Biochemist: The target is a phage ABA sandwich domain-containing protein from Paenibacillaceae.

Its sequence is: MSFEKKFTLNVDSAKKVVSWRVSDDLSVEDSKKAKDMILNAVSKFNNGEVNLLIDNRGMMVNGKPIVFKPEVNEIWEQTQKEIFPKLAKCAVLCCSVIMKMQMDRIARSSGISEVQKSFWNDDPQVMKKEAYDFLGITSNALVDSVTV

The starting minibinder is: SLDLGQSLPEFIASARSENRANHRRVLGTTTAPPAERARLEKAFDDFESAIDQREGFGNGGPESIKRNLGEDFQSFLKYQAKYE

A model of the two together, with the target as the first chain:
Amino acid sequence: MSFEKKFTLNVDSAKKVVSWRVSDDLSVEDSKKAKDMILNAVSKFNNGEVNLLIDNRGMMVNGKPIVFKPEVNEIWEQTQKEIFPKLAKCAVLCCSVIMKMQMDRIARSSGISEVQKSFWNDDPQVMKKEAYDFLGITSNALVDSVTV
Amino acid sequence: SLDLGQSLPEFIASARSENRANHRRVLGTTTAPPAERARLEKAFDDFESAIDQREGFGNGGPESIKRNLGEDFQSFLKYQAKYE
């Protein structure tokens, strides 16, 4: 599967939202490309200015959540550290209630739960609306393009 | 964290066994409609898969993994309560 099918990124400069979707497992090389794209997108915003909308609704293969290799997780952790000064709020759309619970635990233990929130609901429209309300938006080109 | 004193393998086995018991009890007593029952079944299956996969509880040592699994277990109990 080509990188463009695994990772999609969108910048809404007017609303100050950077959003991306992960749709498959990522190699180390894929993760480095994604990191470069994210850093470029965020670099044009002032500190504390950009909101993130992360679409993990499709992070499943054969009905099972994708689990990244440790080396890939390290790249994502480093990316979060580098972009953190730019962040206002971060909303994560989860593929399962289990992902939401785990993401919520990580946010609490990292002390970022006021800035980063994870969303999941049995009704996908409710989940999307809650995330949009948290970010103060009513639409997003990347997330609205998929009805999952 | 839970103060069980168990080794990591024992703690994982206990969590799996207790989750399976909860699966039977909650699905055996819930009045939820078929669609909600199916989503609940999926959630139990997903949590069993998470218990079997250490990466979801971090790359720390056994005590860190037990703490994280215990916290996620408690969170899932709160989710299940909606169907009891």

All the structures and binding effects we discuss are predicted by computation, not measured in a laboratory.

What happens with A50S/D72N/F76Y in the binder?

Structural biologist: That variant ranks far lower than the starting design, which remains the parent. Binder D72, in helix 3, forms a salt bridge with target R105 and a hydrogen bond to target Q102. Neutral asparagine gives these up for a hydrogen bond to R105. Binder Y76 still lies against target I98 and M101, and S50 in helix 2 stays peripheral. The lost charge is a plausible cause, though the changes are not separated.

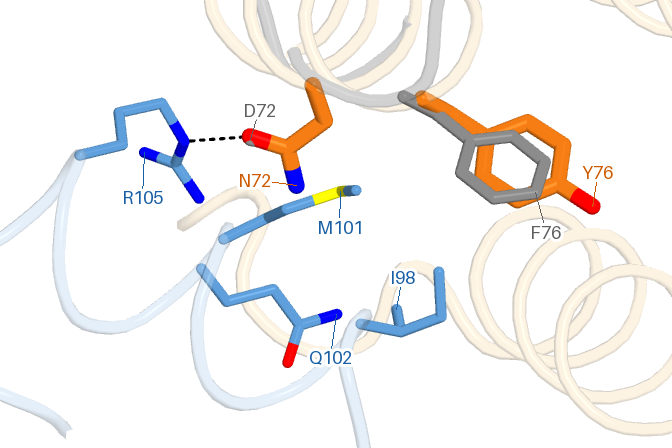
D72N and F76Y beside target I98, M101, Q102 and R105, with old side chains in gray, new ones in orange and target residues in blue. These views use one predicted model apiece and draw its polar contacts as dashes; a bond that most other predictions lack is treated as absent in the text.

Biochemist: How does N68Y/D72E compare with the parent?

Structural biologist: It is expected to reduce affinity sharply. Both new helix 3 side chains contact target R105, and glutamate preserves the salt bridge. However, the hydrogen bond to target Q102 disappears, as does the salt bridge from binder E71 to target R108. A longer acid and a bulky ring may disturb this polar network even with its charges intact.

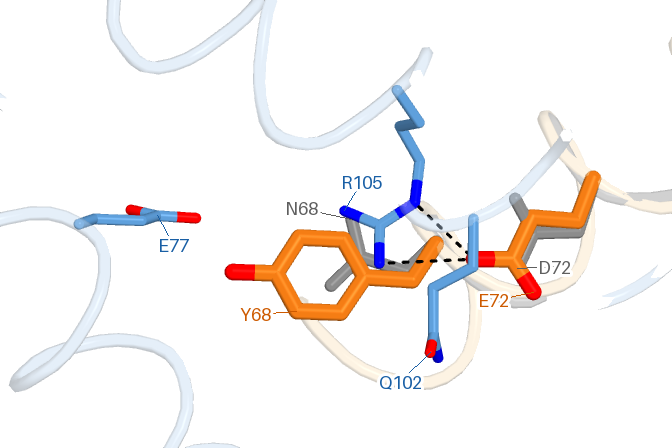
D72E and N68Y near target E77, Q102 and R105, with the old binder overlaid on the new pose.

Biochemist: What about R39E/D46N/N68S?

Structural biologist: The predicted effect is strongly negative, and no reliable bound arrangement emerges. In the parent, R39 in helix 2 pairs with target D122, so glutamate could turn attraction into repulsion. Binder D46 only brushes the target, while N68 rests against target R105. What their replacements do is unknown.

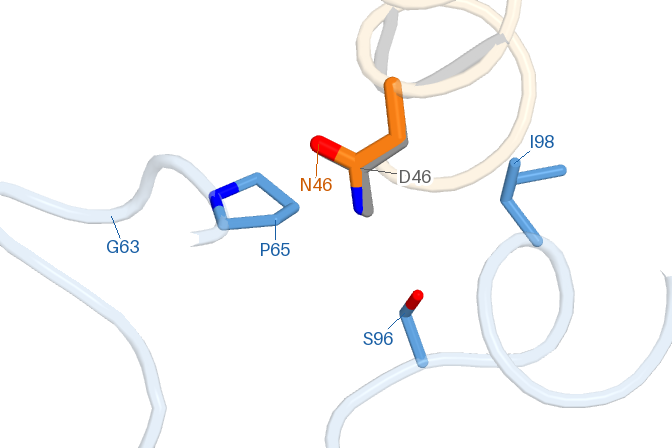
D46N among target G63, P65, S96 and I98, with the variant placed on the parent's pose.

Biochemist: And F76L/Y79M, both in helix 3?

Structural biologist: Together they are predicted to destabilize the complex greatly. Leucine keeps the contact with target M101 but no longer reaches I98. Methionine stays against target V97 and exchanges W120 for M101. Removing both aromatic rings may leave this hydrophobic surface less well covered, but neither change can be blamed alone.

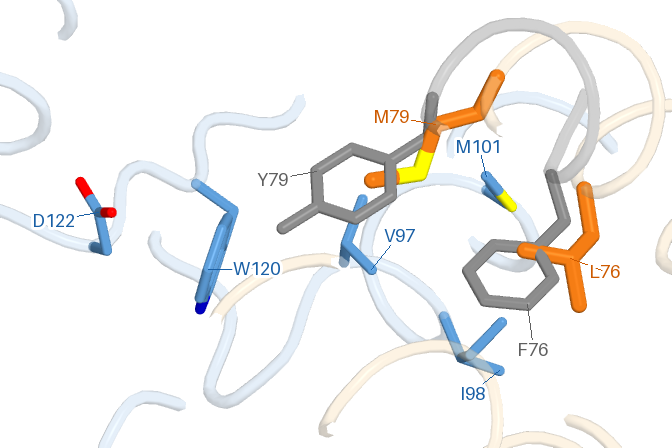
Y79M and F76L with target V97, I98, M101, W120 and D122.

Biochemist: Where does F47R/D72A rank?

Structural biologist: Far lower than the parent, with no dependable placement on the target. Binder F47, in helix 2, normally covers target I98 and M101, a nonpolar setting that probably suits arginine poorly. Alanine at binder position 72 cannot pair with target R105, so the variant may lose hydrophobic and electrostatic support at once.

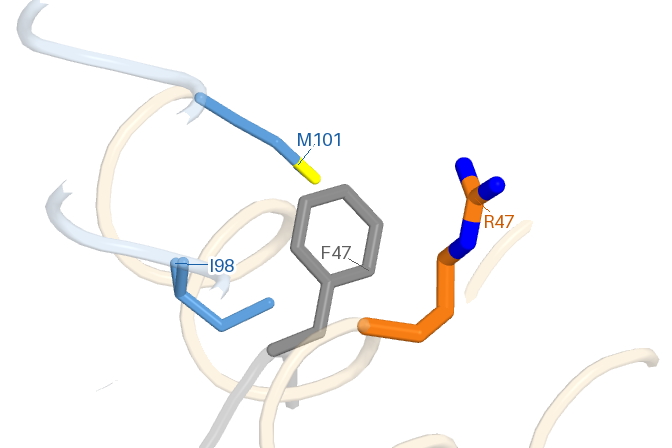
F47R beside target I98 and M101, with the variant superimposed on the parent's pose.

Biochemist: What does A43V/D46N/D72S do?

Structural biologist: It is computed to be highly unfavorable, and the bound geometry is again uncertain. Binder A43 and D46 make only glancing contact around target I98, which says little about their replacements. Serine lacks the charge that binder D72 offers target R105, making it the most evident suspect, though an unproven one.

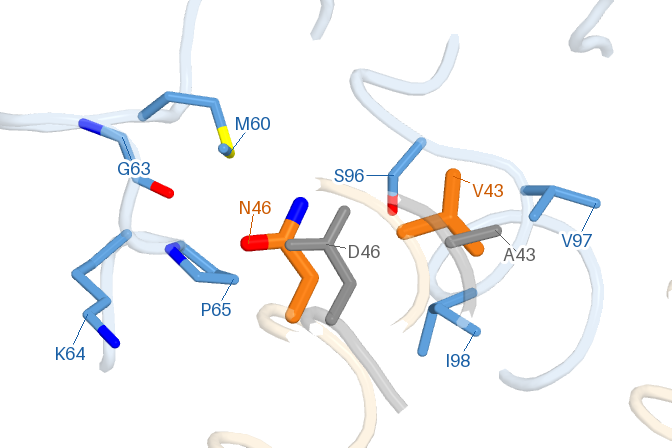
D46N and A43V with target M60, G63, K64, P65, S96, V97 and I98.

Biochemist: How does F76L/Y83F fare?

Structural biologist: It ranks about level with the parent and is not carried forward. Binder L76 again contacts target M101 without I98. At position 83 in helix 3, losing the hydroxyl removes the hydrogen bond to target D122. New packing, including binder D46 against target I98 and binder Y79 against target M101, may compensate. Since F76L is tolerated here, the earlier F76L/Y79M penalty probably reflects Y79M or the combination.

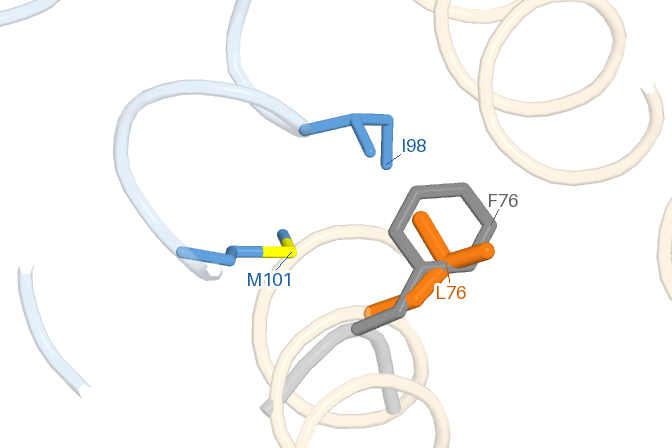
F76L next to target I98 and M101.

Biochemist: What is the prediction for E71D/F76Y?

Structural biologist: Affinity is expected to stay much the same, so the parent stands. The shorter acid at binder position 71 in helix 3 loses its salt bridge to target R108 and only grazes R105. Tyrosine covers target I98 and M101 as phenylalanine does. This suggests that the R108 bridge is dispensable here, and that F76Y alone is unlikely to explain the first variant's result.

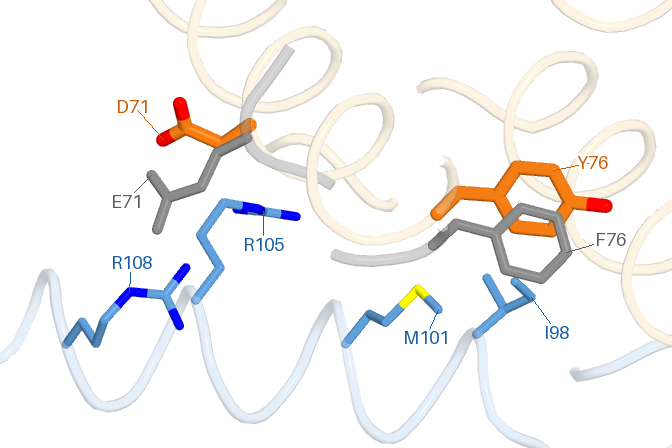
F76Y and E71D alongside target I98, M101, R105 and R108.

Biochemist: What comes of F57A/D72L?

Structural biologist: A large predicted destabilization of the complex. The binder shifts, and L72 settles against target I98, M101 and Q102 instead of pairing with R105. Binder G56 loses its backbone hydrogen bond to that arginine and N68 its packing, although binder E71 switches to it from target R108. Alanine at binder position 57, in helix 2, gives up the ring's faint contacts. The added hydrophobic packing seems a poor substitute for the original polar network.

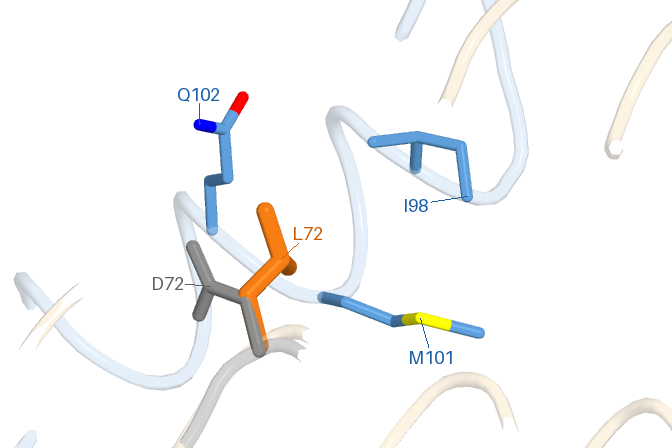
D72L with target I98, M101 and Q102, the old binder overlaid on the new pose.

Biochemist: And F47L/E55Q/S75Y?

Structural biologist: That variant ranks much lower. Binder L47 keeps target I98 but loses M101. Yet binder Q55 in helix 2 gains packing against target V67 and a backbone hydrogen bond to Q102, while binder Y75 in helix 3 retains target M101 and adds a hydrogen bond to R108. With so much apparently gained, the contacts do not explain the drop.

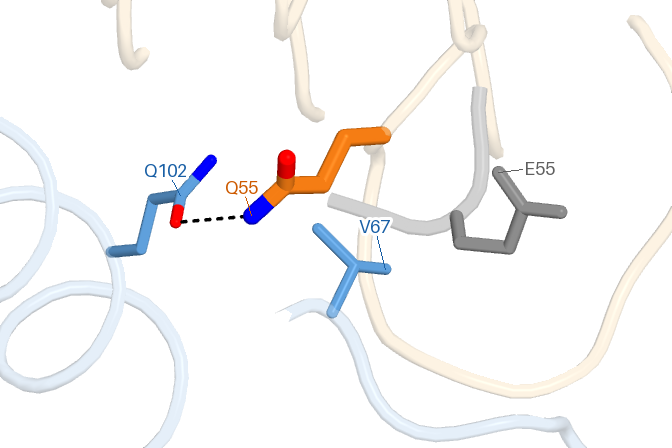
E55Q near target V67 and Q102.

Biochemist: What happens with N59D/G61D/S64I?

Structural biologist: The predicted effect is positive, and this variant becomes the parent. Binder S64 in helix 3 has no consistent partner, whereas isoleucine rests on target P70, whose nonpolar ring suits it. In the binder's loop, D61 skims P70, and D59 lies near the target's own E71, a potential repulsion. The pose also shifts, bringing binder D46 against target I98, binder S49 against target K64, and binder Q53 into a hydrogen bond with the backbone of target P65. These gains may outweigh the lost hydrogen bonds from binder G56 and Y83, but no single change can take the credit.

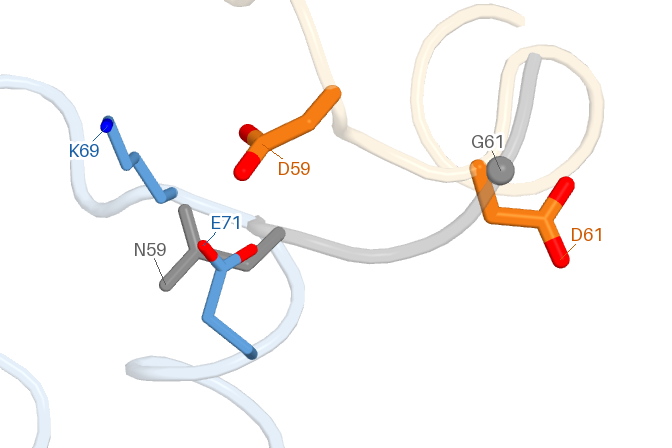
N59D and G61D near target K69 and E71, with the old binder superimposed on the new pose.

Biochemist: On that parent, what does Q53V/E71I/F76G do?

Structural biologist: It is expected to reduce affinity severely, and the binder cannot be placed with confidence. Valine cannot reproduce the hydrogen bonds from binder Q53 to the backbone of target P65 and V67, and isoleucine cannot form a salt bridge with target R108. Glycine removes the ring covering target I98 and M101, and may also loosen helix 3. Any of these could contribute.

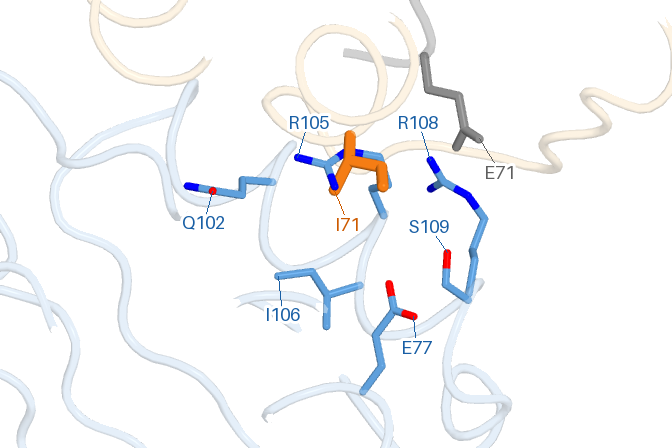
E71I among target E77, Q102, R105, I106, R108 and S109, with the variant placed on the parent's pose.

Biochemist: How about F47E/S49V/D61E?

Structural biologist: This set is computed to be very unfavorable, with no trustworthy pose to inspect. In the parent, F47 lies against target I98, S49 against target K64, and D61 at the edge of target P70. Putting a carboxylate beside nonpolar I98 is a likely cost, since it would have to shed water, but the other changes may matter too.

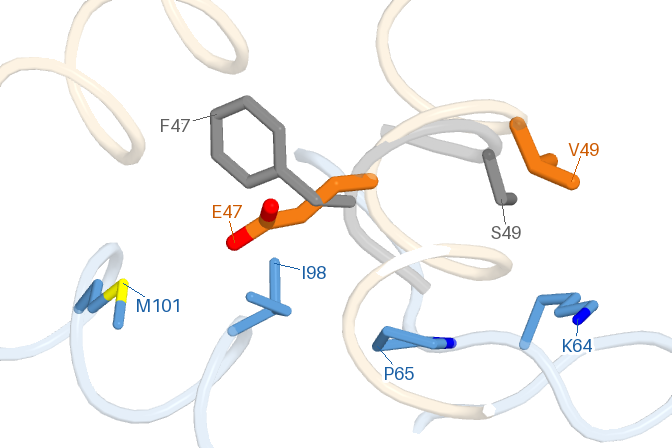
F47E and S49V with target K64, P65, I98 and M101, the variant overlaid on the parent's pose.

Biochemist: What is the outcome for D61E/Y79L?

Structural biologist: The predicted effect is roughly neutral, and the parent is kept. The longer binder E61 makes fuller contact with target P70. Binder Y79 covers target V97 and M101, whereas leucine scarcely reaches V97. A gain and a loss may cancel, or both may be small. Either way, this variant manages without a ring at position 79.

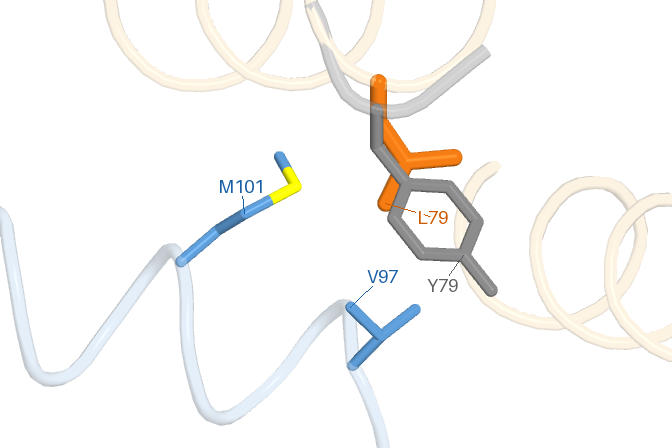
Y79L beside target V97 and M101.

Biochemist: Where does F47Q/F57D stand?

Structural biologist: It ranks lower than the parent. Glutamine at binder position 47 still contacts target I98, though with a more polar side chain. In this parent, F57 lies across target V67, F68, K69 and P70. Aspartate retains only K69 and P70, and binder I64 loses its hold on target P70. Poorer coverage of nonpolar surface could account for the decline.

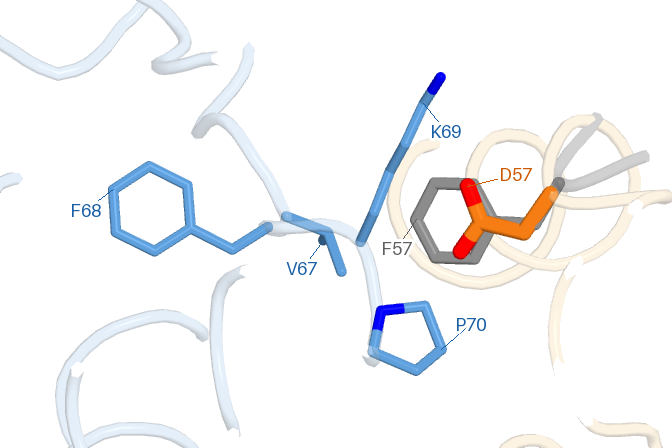
F57D with target V67, F68, K69 and P70.

Biochemist: And F57L/E71P?

Structural biologist: That pair is predicted to destabilize the complex substantially. Binder L57 makes no lasting contact with the target stretch from V67 to P70, so hydrophobicity alone may not suffice there. Binder P71 still touches target R105 but loses the bridge to R108, and proline can distort a helix. The contacts of binder D46 with target I98 and binder I65 with target P70 also vanish, consistent with a wider disturbance.

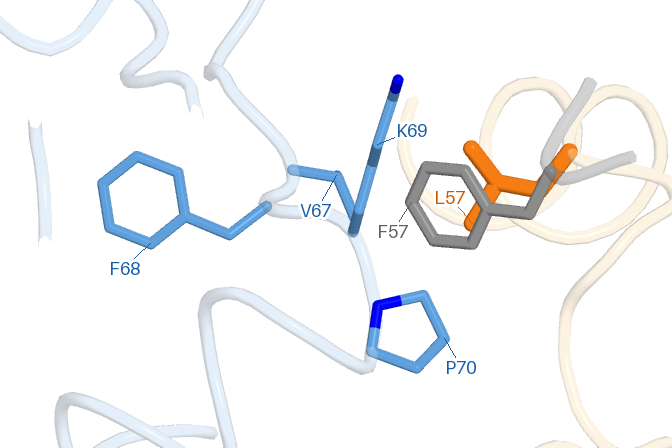
F57L near target V67, F68, K69 and P70.

Biochemist: What about R39N/A50R?

Structural biologist: It is computed to be unfavorable. Binder N39 replaces the salt bridge to target D122 with a hydrogen bond. Binder R50 reaches further than alanine, lying against target V67 and I98 and hydrogen bonding to Q102. Meanwhile, binder E71 switches from target R108 to R105, and binder D72 loses its packing against R105. The lost charge pair or this rearrangement may cost more than R50 adds.

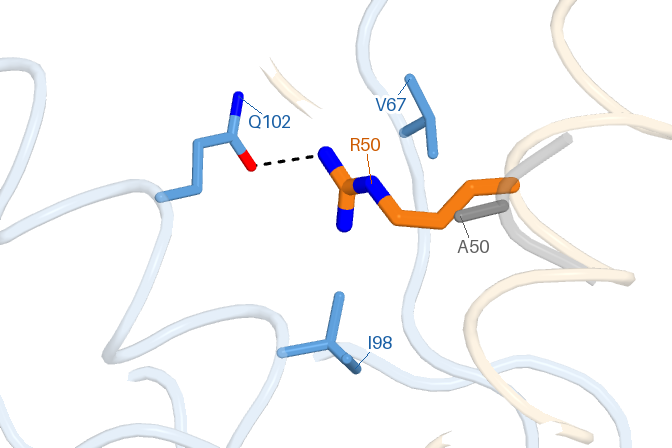
A50R among target V67, I98 and Q102.

Biochemist: How does R54N/F57H compare?

Structural biologist: It is expected to enhance affinity, and both changes are kept. Binder R54 in helix 2 contacts target V67 but sits close to the similarly charged target R105. Asparagine gives up most of that contact and removes the charge. Binder H57 preserves the phenylalanine's contacts with target V67, F68, K69 and P70. Relieving repulsion while retaining a flat ring is a reasonable explanation, though neither change appears alone.

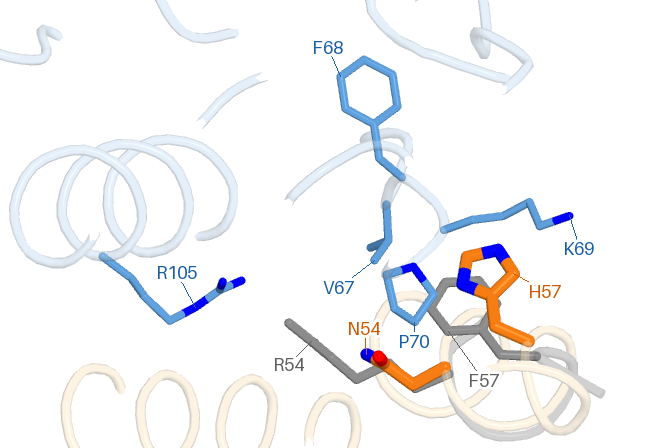
F57H and R54N with target V67, F68, K69, P70 and R105.

Biochemist: Which design ranks highest overall?

Structural biologist: The one carrying R54N/F57H/N59D/G61D/S64I, which ranks higher than the start and has a confidently predicted interface.

Its sequence is: SLDLGQSLPEFIASARSENRANHRRVLGTTTAPPAERARLEKAFDDFESAIDQNEGHGDGDPEIIKRNLGEDFQSFLKYQAKYE

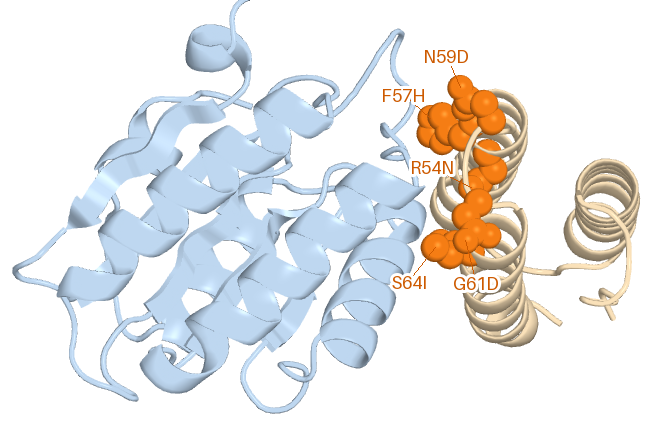
The whole final complex, with the target in pale blue, the binder in pale orange and side chains that differ from the start as orange spheres.

Biochemist: So what does this target want from a binder?

Structural biologist: The predictions favor a binder that engages both the target helix from V97 to R108 and the stretch from G63 to P70. Because the changes come in groups, each preference is an inference. Against the helix, they favor aspartate at binder position 72, paired with target R105, and phenylalanine at binder position 47, against target I98. Every variant replacing either ranks lower. Binder positions 76 and 79 suit sizeable hydrophobic side chains near target V97, I98 and M101, with some latitude in their identity.

Along the other stretch, the favored binder residues are a glutamine at 53 to hydrogen bond with the target backbone, a flat ring at 57, and a nonpolar side chain at 64 against target P70. Elsewhere, binder R39 complements target D122, and a neutral residue suits binder position 54 near target R105. The hydrogen bond from binder Y83 and the salt bridge from binder E71 appear less important.

The predictions argue against charged or polar replacements at binder position 47, losing the positive charge at 39, removing the rings at 76 and 79 together, and putting proline at 71 or glycine at 76 in helix 3.